The target is an NAD(P)-dependent dehydrogenase of the short-subunit alcohol dehydrogenase family, from Actinomycetes.

Target sequence: MTEQEFAGRVALVTGAASGIGRASALALAAEGASVMVADLNAAGAAETVALIEAAGGLADSVEADVTDERAVAAMVAATVDRFGGLDIAHNNAGASGRSTRITETDLDNWNLIIGANLTSVFLCLREELRIMSAQGSGVIVNTASVSSRTGQATLAAYGAAKHGVSGLTKAAAMEHAGQGIRINAVAPGFTRTPMIEQEMAKNPVWATSALDAIPLGRGARPQEIADVVVWLCSRRSSFVVGQTIYSDGGVTVGRKVRAPQ

Starting nanobody, numbered sequentially along the chain: ELQLVESGGGLVQAGGSLTVSCAASGDTDLIVVMGWSRQAPGKERELVAEIARSGLTHYADTVKGRFTISRDNAKNTLYLQMNSLKPEDTAMYYCAAYLELDYEQPDRHWGQGTQVTVSG

In silico complex, binder last:
């Protein structure tokens, strides 16, 4: 009850300046982890650190572009230098890019989206697993998406990338399970980040339309996605390996029950 | 690619009426919500009205009872009928559309706007 699940553990969270990444960093710190907050937005990362410190936790930040191989290597090295190891990683950074039909998606936009959402996860995994393999221990959670098993018009590159994150999670898990390392993914659905909350407030019909597709009838709070991340990092999921866990309010499970005609 | 072109703006006297329209072309089969927003000089852009594919509508309190949003699906055209116009309705009126929902980041498309000026 009074013992913290991650006391003495070191966590790295990417995309942690806001949204799901921030919620993940806060939740890991609340359970006793020392957290490196990584983001390209240095000011937002500093804000996340301040929130952790205000709650009595330990954190630091690093500015990192996860699409840059050298920046990723430096980010992981800085984490080890600051906190003495790496026990937990949440690879959450990504970007949606521009929504275009396949026939209108130029290769530069394709490469941007693949780079930000798939290649970046590979780069992070490679550096994190080098450390964790040497330690003989570690837990990694990759942020996938409902797009990891569904198709959405105009999101072909994003959907390909997120399907790829699920596949990469499986492959990495198979390679490292015998080394005391567990690797899984969380696949969020509609999540009410501050940006989405502002959009919903300003655009009520859009908000109602977005929620109509969700069996639970609401979007997730970022903390609800972070709870899945914490669970996947904890001993309570010790037999969960290589899985993509859909935290989506039921949206990808089947068809929502329709009103009688 | 989705294109939104507004028209029908102009000068009108207080108490008068005006209809602005928005012609949508390109990816119109993917539109889930359309709407009108407006921006007066020195002010933030504000929602005026929205309409879903289902016909569900919403109006800002400042225009409720005076403005009517509608959509002609055959012409892919969105309308805003503005009655009992007031000088404070003077603004650039923008058409907006949301394509298929992105659960992580909404993708909203804007037109270039049409000016409505209410005198008197």
């Amino acid at each position: 009850m009074t013992e913290q699940e991650f006391a003495g553990r070191v966590a790295l969270v990417t995309g942690a300046a806001s949204g799901i990444g921030r919620a993940s960093a806060l939740a890991l710190a609340a359970e006793g982890a020392s957290v490196m907050v990584a983001d390209l937005n240095a000011a937002g990362a500093a804000e996340t650190v301040a929130l952790i410190e205000a709650a009595g936790g330990l954190a630091d930040s690093v500015e990192a572009d996860v699409t840059d191989e050298r920046a990723v290597a430096a980010m992981v090295a800085a984490t080890v230098d600051r906190f003495g190891g790496l026990d937990i990683a949440h690879n959450n950074a990504g970007a949606s890019g521009r929504s275009t039909r396949i026939t209108e998606t130029d290769l530069d936009n394709w490469n941007l989206i693949i780079g930000a959402n798939l290649t970046s996860v590979f780069l992070c995994l490679r550096e994190e697993l080098r450390i964790m393999s040497a330690q003989g221990s570690g837990v990694i959670v990759n942020t996938a998406s409902v797009s990891s098993r569904t198709g959405q018009a105009t999101l072909a590159a994003y959907g390909a990338a997120k399907h790829g994150v699920s596949g990469l999670t499986k492959a990495a898990a198979m390679e490292h399970a015998g080394q005391g390392i567990r690797i899984n993914a969380v696949a969020p659905g509609f999540t009410r980040t501050p940006m989405i909350e502002q959009e919903m407030a300003k655009n009520p019909v859009w908000a109602t339309s977005a929620l109509d597709a969700i069996p639970l009838g609401r979007g997730a709070r970022p903390q609800e996605i972070a709870d899945v991340v914490v669970w996947l990092c904890s001993r309570r999921s010790s037999f969960v390996v290589g899985q993509t866990i859909y935290s989506d309010g039921g949206v990808t499970v089947g068809r929502k029950v329709r009103a009688p005609q | 690619e989705l294109q939104l072109v507004e028209s029908g703006g102009g000068l009108v006297q207080a108490g008068g009426s005006l209809t602005v329209s928005c012609a949508a072309s390109g990816d119109t089969d993917l539109i889930v919500v359309m709407g009108w927003s407006r921006q007066a000089p020195g002010k933030e852009r504000e929602l005026v009205a929205e309409i879903a594919r289902s016909g569900l509508t919403h109006y800002a309190d400042t225009v409720k009872g005076r403005f009517t949003i509608s959509r002609d699906n055959a012409k892919n055209t969105l309308y805003l009928q503005m009655n009992s116009l007031k000088p404070e309705d003077t603004a650039m009126y923008y058409c907006a559309a949301y394509l298929e929902l992105d659960y992580e980041q909404p993708d909203r498309h804007w037109g270039q706007g049409t000016q409505v000026t209410v005198s008197g």

Every structure and binding verdict here comes from a computed prediction, not a measurement.

## Variant 1: L101->S

Problem: In the model, does L101->S in the binder's CDR3 tighten or loosen the complex?

Solution: It tightens the modelled complex and becomes the running best. Leucine lies against target W206 and A210, with a backbone hydrogen bond to Q152. Serine instead hydrogen-bonds to target T154 and touches L155, while binder Y103 leaves target F190 for W206, S209 and A210. The smaller residue may make room for that aromatic ring.

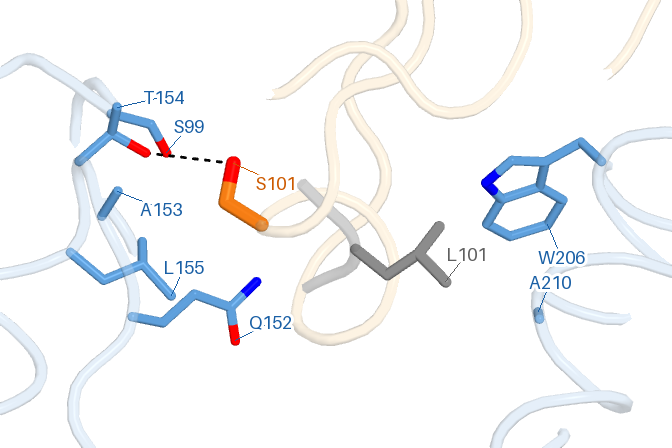
L101->S, with the old side chain gray, the new one orange, and target residues including T154, L155 and W206 blue. Here and below, any dashes link polar atoms that lie close in one sampled model; the text counts only contacts that most of the models share.

## Variant 2: S101->T

Problem: Does S101->T cost the binder any predicted affinity?

Solution: Yes, predicted affinity falls, so serine stays. Threonine keeps a hydroxyl but loses the contacts with target T154 and L155, only grazing Q152. Binder Y103 also comes away from target W206, S209 and A210. The extra methyl group probably fits poorly here.

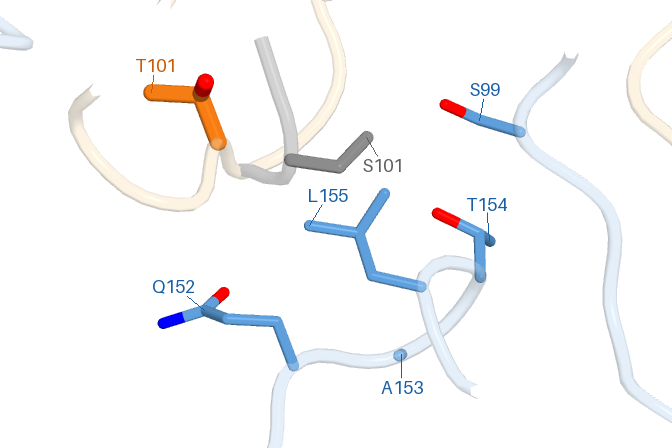
S101->T beside target Q152, T154 and L155.

## Variant 3: D27->R and E50->D

Problem: Might a variant with D27->R in CDR1 and E50->D in CDR2 be expected to bind more poorly?

Solution: Yes, far poorer binding is expected, and neither change is kept. In the running best, binder D27 forms a salt bridge with target R101, while binder E50 touches target N203 and V205 and hydrogen-bonds to the V205 backbone. Reversing one charge or shortening the other side chain could each do harm, but the variant cannot be placed reliably, and the pair does not separate their effects.

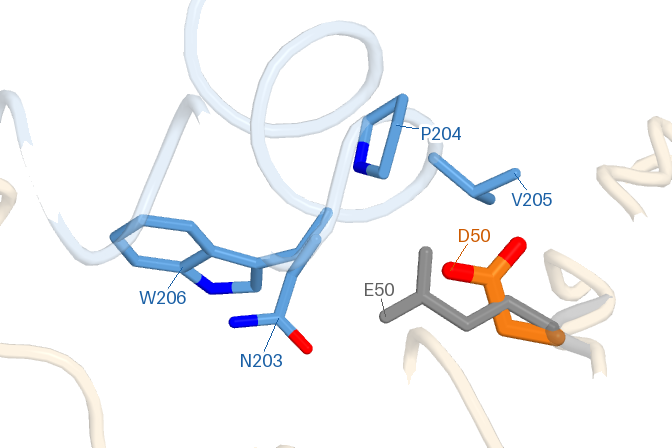
E50->D, laid onto the earlier design's pose, near target N203, P204, V205 and W206.

## Variant 4: S101->G

Problem: What verdict would you give the binder change S101->G for predicted binding?

Solution: Neutral; predicted binding is about flat, and the running best keeps serine. Glycine has no hydroxyl to offer target T154, but its backbone hydrogen-bonds to both T154 and A153. Binder Y103 keeps its packing, which suggests that small size matters more at 101 than the hydroxyl does.

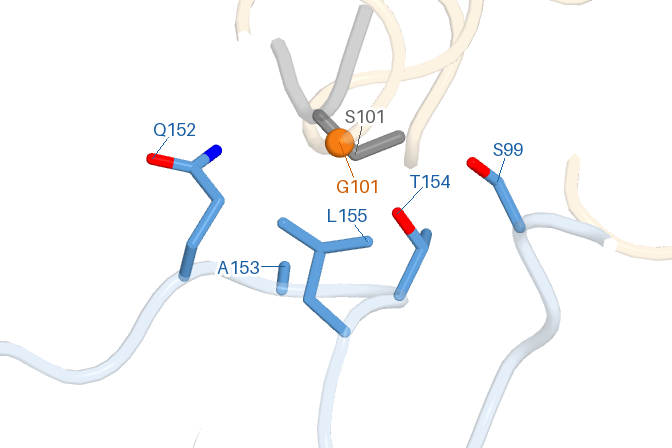
S101->G beside target A153, T154 and L155.

## Variant 5: S101->Y

Problem: Sort S101->Y into one of three predicted bins: stronger binder, weaker binder or no change.

Solution: Weaker binder, by prediction, so serine remains. Tyrosine trades target T154 and L155 for F190, W206 and A210. The binder shifts, and its Y103 loses target W206, S209 and A210. Like leucine, tyrosine seems to compete with Y103 for the same surface.

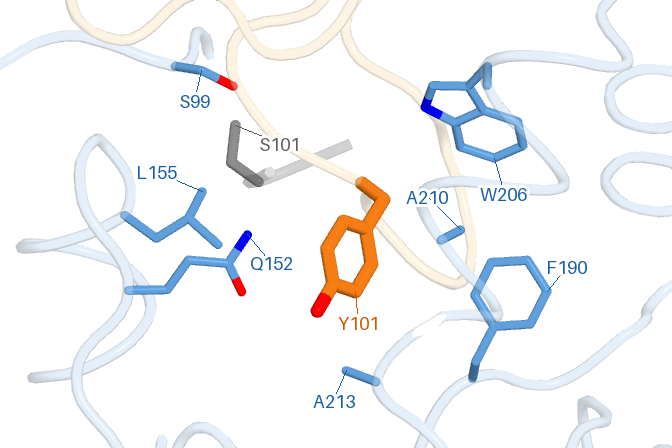
S101->Y among target L155, F190, W206 and A210.

## Variant 6: Y98->Q

Problem: Is predicted binding lost with Y98->Q in CDR3?

Solution: Yes, it declines sharply in the model, and Y98 stays. The tyrosine hydrogen-bonds to target E199 and N203 and rests against both, as well as W206. The glutamine variant has no dependable modelled arrangement. An amide can also form hydrogen bonds, but presumably lacks the reach and broad face of the ring.

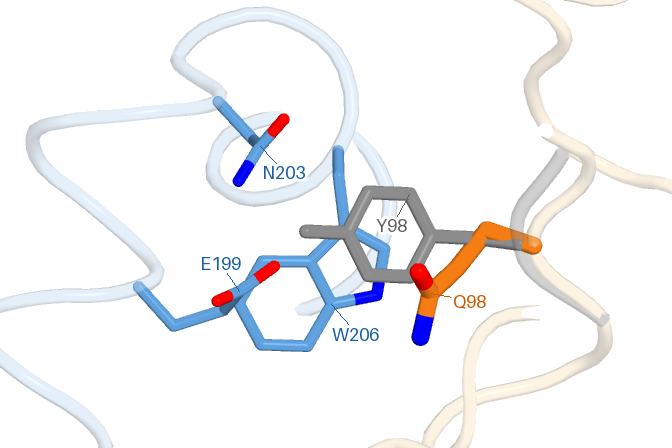
Y98->Q with target E199, N203 and W206.

## Variant 7: R108->L

Problem: Does R108->L in CDR3 tighten or loosen the computed complex?

Solution: It greatly loosens the computed complex and is dropped. Arginine makes a salt bridge with target E199 and a hydrogen bond to N203, whereas leucine only brushes E199. Binder S101 also loses target T154 and L155, and binder Y103 loses target W206. The charge pair may help hold the whole loop in place.

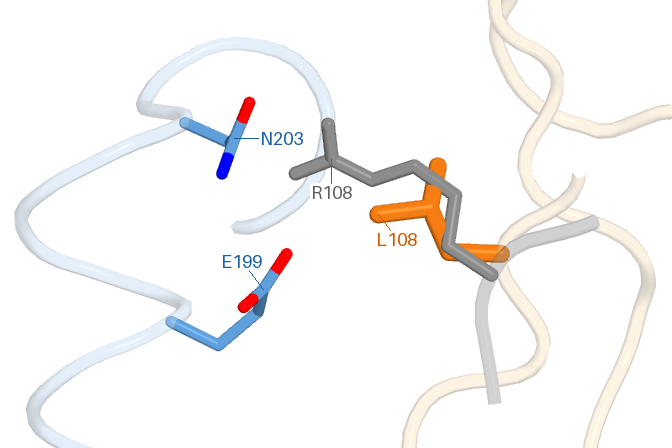
R108->L near target E199 and N203.

## Variant 8: L30->G and E100->G

Problem: Do L30->G in CDR1 and E100->G in CDR3 together cost any predicted binding?

Solution: Yes, the predicted loss is large, and both are discarded. Beforehand, binder L30 sits against target A153, and binder E100 just reaches target Q152. Afterwards, the model finds no trustworthy placement. Two glycines might remove packing or make the loops too flexible, but neither change can be blamed alone.

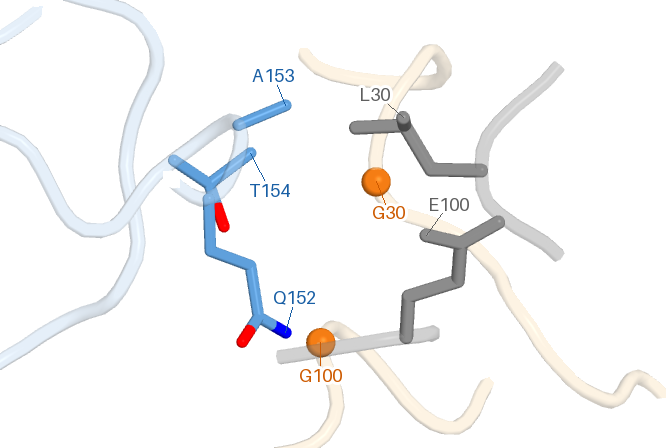
L30->G and E100->G beside target Q152, A153 and T154.

## Variant 9: D27->R

Problem: Might the binder be expected to hold the target more poorly with D27->R alone?

Solution: Yes, much poorer binding is expected, so D27 is retained. The new contacts are uncertain, but the change replaces the negative partner of target R101 with a positive residue, which plausibly turns attraction into repulsion. This change could account for the result of variant 3 by itself, leaving the effect of E50->D unknown.

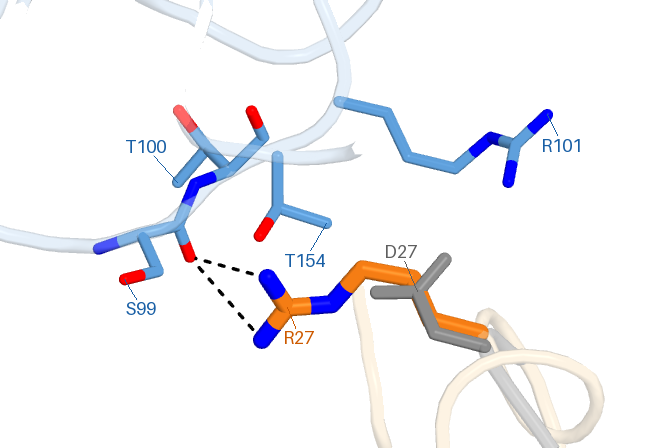
D27->R near target S99, T100, R101 and T154.

## Variant 10: H58->M

Problem: What verdict would you expect the model to give H58->M in CDR2?

Solution: Strongly unfavourable; predicted binding drops steeply, and histidine stays. Its ring lies against target P204, and a flexible methionine may be a poor substitute beside proline. However, the variant's position on the target is unresolved, and that contact alone does not explain so large a loss.

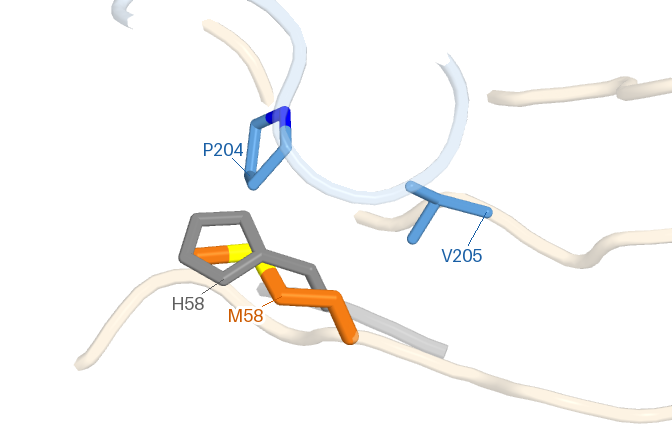
H58->M beside target P204 and V205.

## Variant 11: D102->S

Problem: Where does D102->S in CDR3 belong: predicted stronger binder, weaker binder or no change?

Solution: It is predicted to be a much stronger binder and becomes the running best. Aspartate scarcely meets target W206, whereas serine hydrogen-bonds to it. Binder Q105 also gains contact with target L155. A small neutral hydroxyl likely suits this largely nonpolar neighbourhood better than a carboxylate, which is costly to draw out of water.

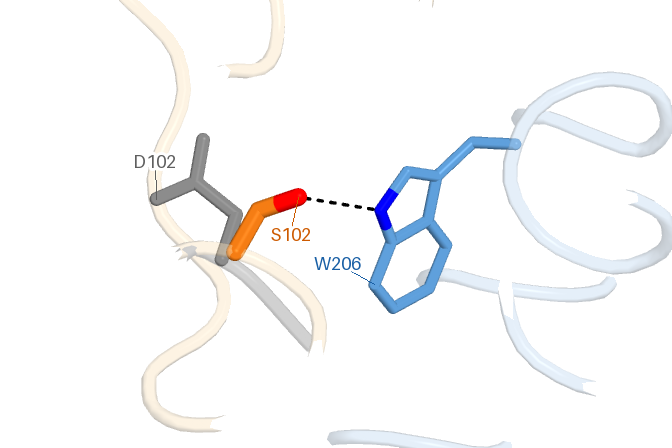
D102->S next to target W206.

## Variant 12: P106->G

Problem: Does the model lose binding with P106->G in CDR3?

Solution: Yes, modelled binding declines, and the change is not kept. Proline nestles against target I196 and W206, while glycine only skims I196. Binder Q105 and D107 gain hydrogen bonds to target S96 and S99, respectively, but binder S101 loses its bond to target T154. The new polar contacts apparently cannot make up for the lost nonpolar bulk.

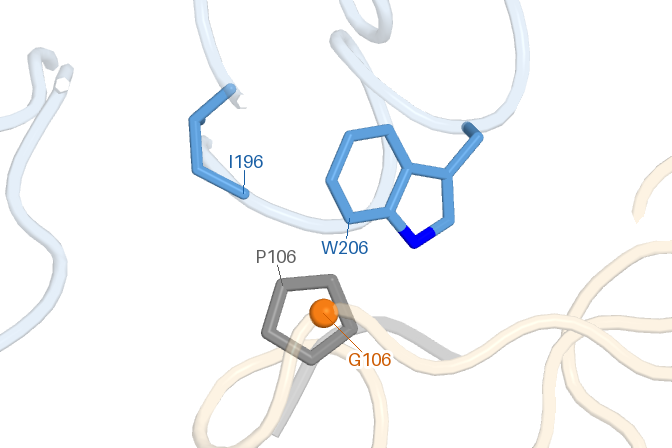
P106->G with target I196 and W206.

## Variant 13: Q105->L

Problem: Is the modelled complex tighter or looser with Q105->L in CDR3?

Solution: It is modelled as far looser, so glutamine remains. Both side chains touch target S96, L155 and Y158, though binder E104 loses contact with target L155. These small differences do not explain the size of the drop. The site may need a polar amide.

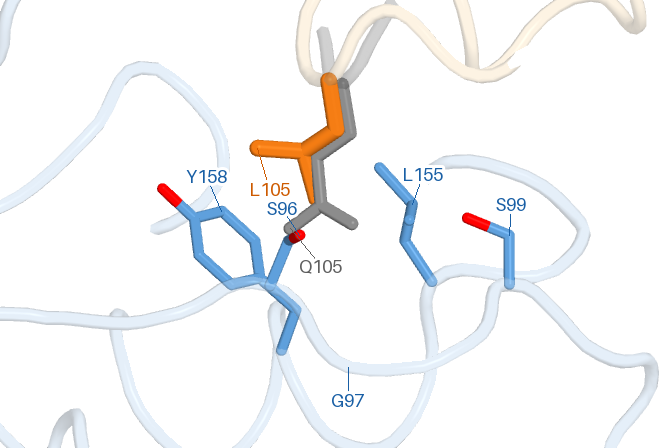
Q105->L among target S96, L155 and Y158.

## Variant 14: Y103->F and P106->F

Problem: Is there a predicted cost to combining Y103->F and P106->F in CDR3?

Solution: No, the pair gains predicted binding and becomes the running best. Binder F103 covers target W206, S209 and A210 as tyrosine does. Binder F106 keeps proline's contacts with target I196 and W206 and adds E199. Binder Q105 gains a hydrogen bond to target S96, while target N203 loses its packing with binder Y98 and its hydrogen bond with binder R108. Fuller nonpolar coverage may explain the gain, but neither change can take the credit alone.

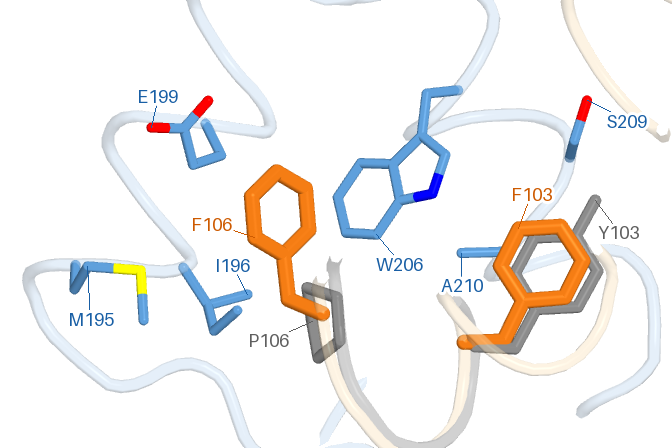
Y103->F and P106->F with target I196, E199, W206, S209 and A210.

## What the predictions favour

The best design overall carries L101->S, D102->S, Y103->F and P106->F. It is predicted to bind far better than the start, with a confidently modelled interface.

Final sequence: ELQLVESGGGLVQAGGSLTVSCAASGDTDLIVVMGWSRQAPGKERELVAEIARSGLTHYADTVKGRFTISRDNAKNTLYLQMNSLKPEDTAMYYCAAYLESSFEQFDRHWGQGTQVTVSG

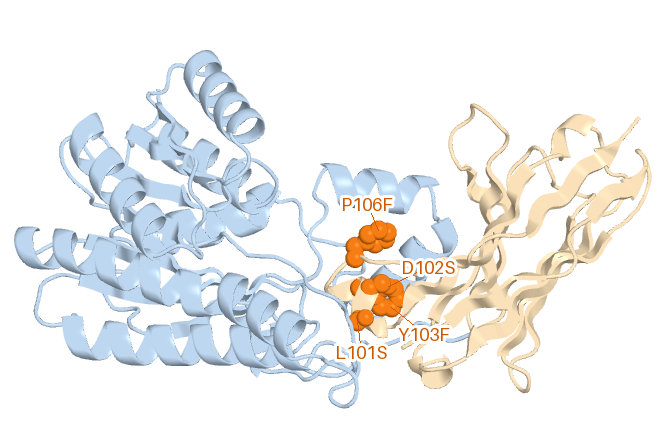
The whole final complex, with the target pale blue, the binder pale orange and the side chains that differ from the start as orange spheres.

CDR3 carries most of the interface. The predictions favour aromatic residues at binder positions 98, 103 and 106 around target W206, though the two phenylalanines are supported only as a pair. They also favour a very small residue at 101, serine or glycine, and neutral serine over aspartate at 102.

Polar partners complete the site: binder Q105 with target S96 and Y158, binder R108 with target E199, and acidic binder D27 with target R101. In CDR2, histidine is preferred to methionine at 58, against target P204. Binder D29, E50 and E104 also make polar contacts, but none is tested alone.

The predictions argue against branched or bulky side chains at binder position 101, a positive charge at 27, glutamine at 98, leucine at 105 or 108, and glycine at 106 or at 30 and 100 together.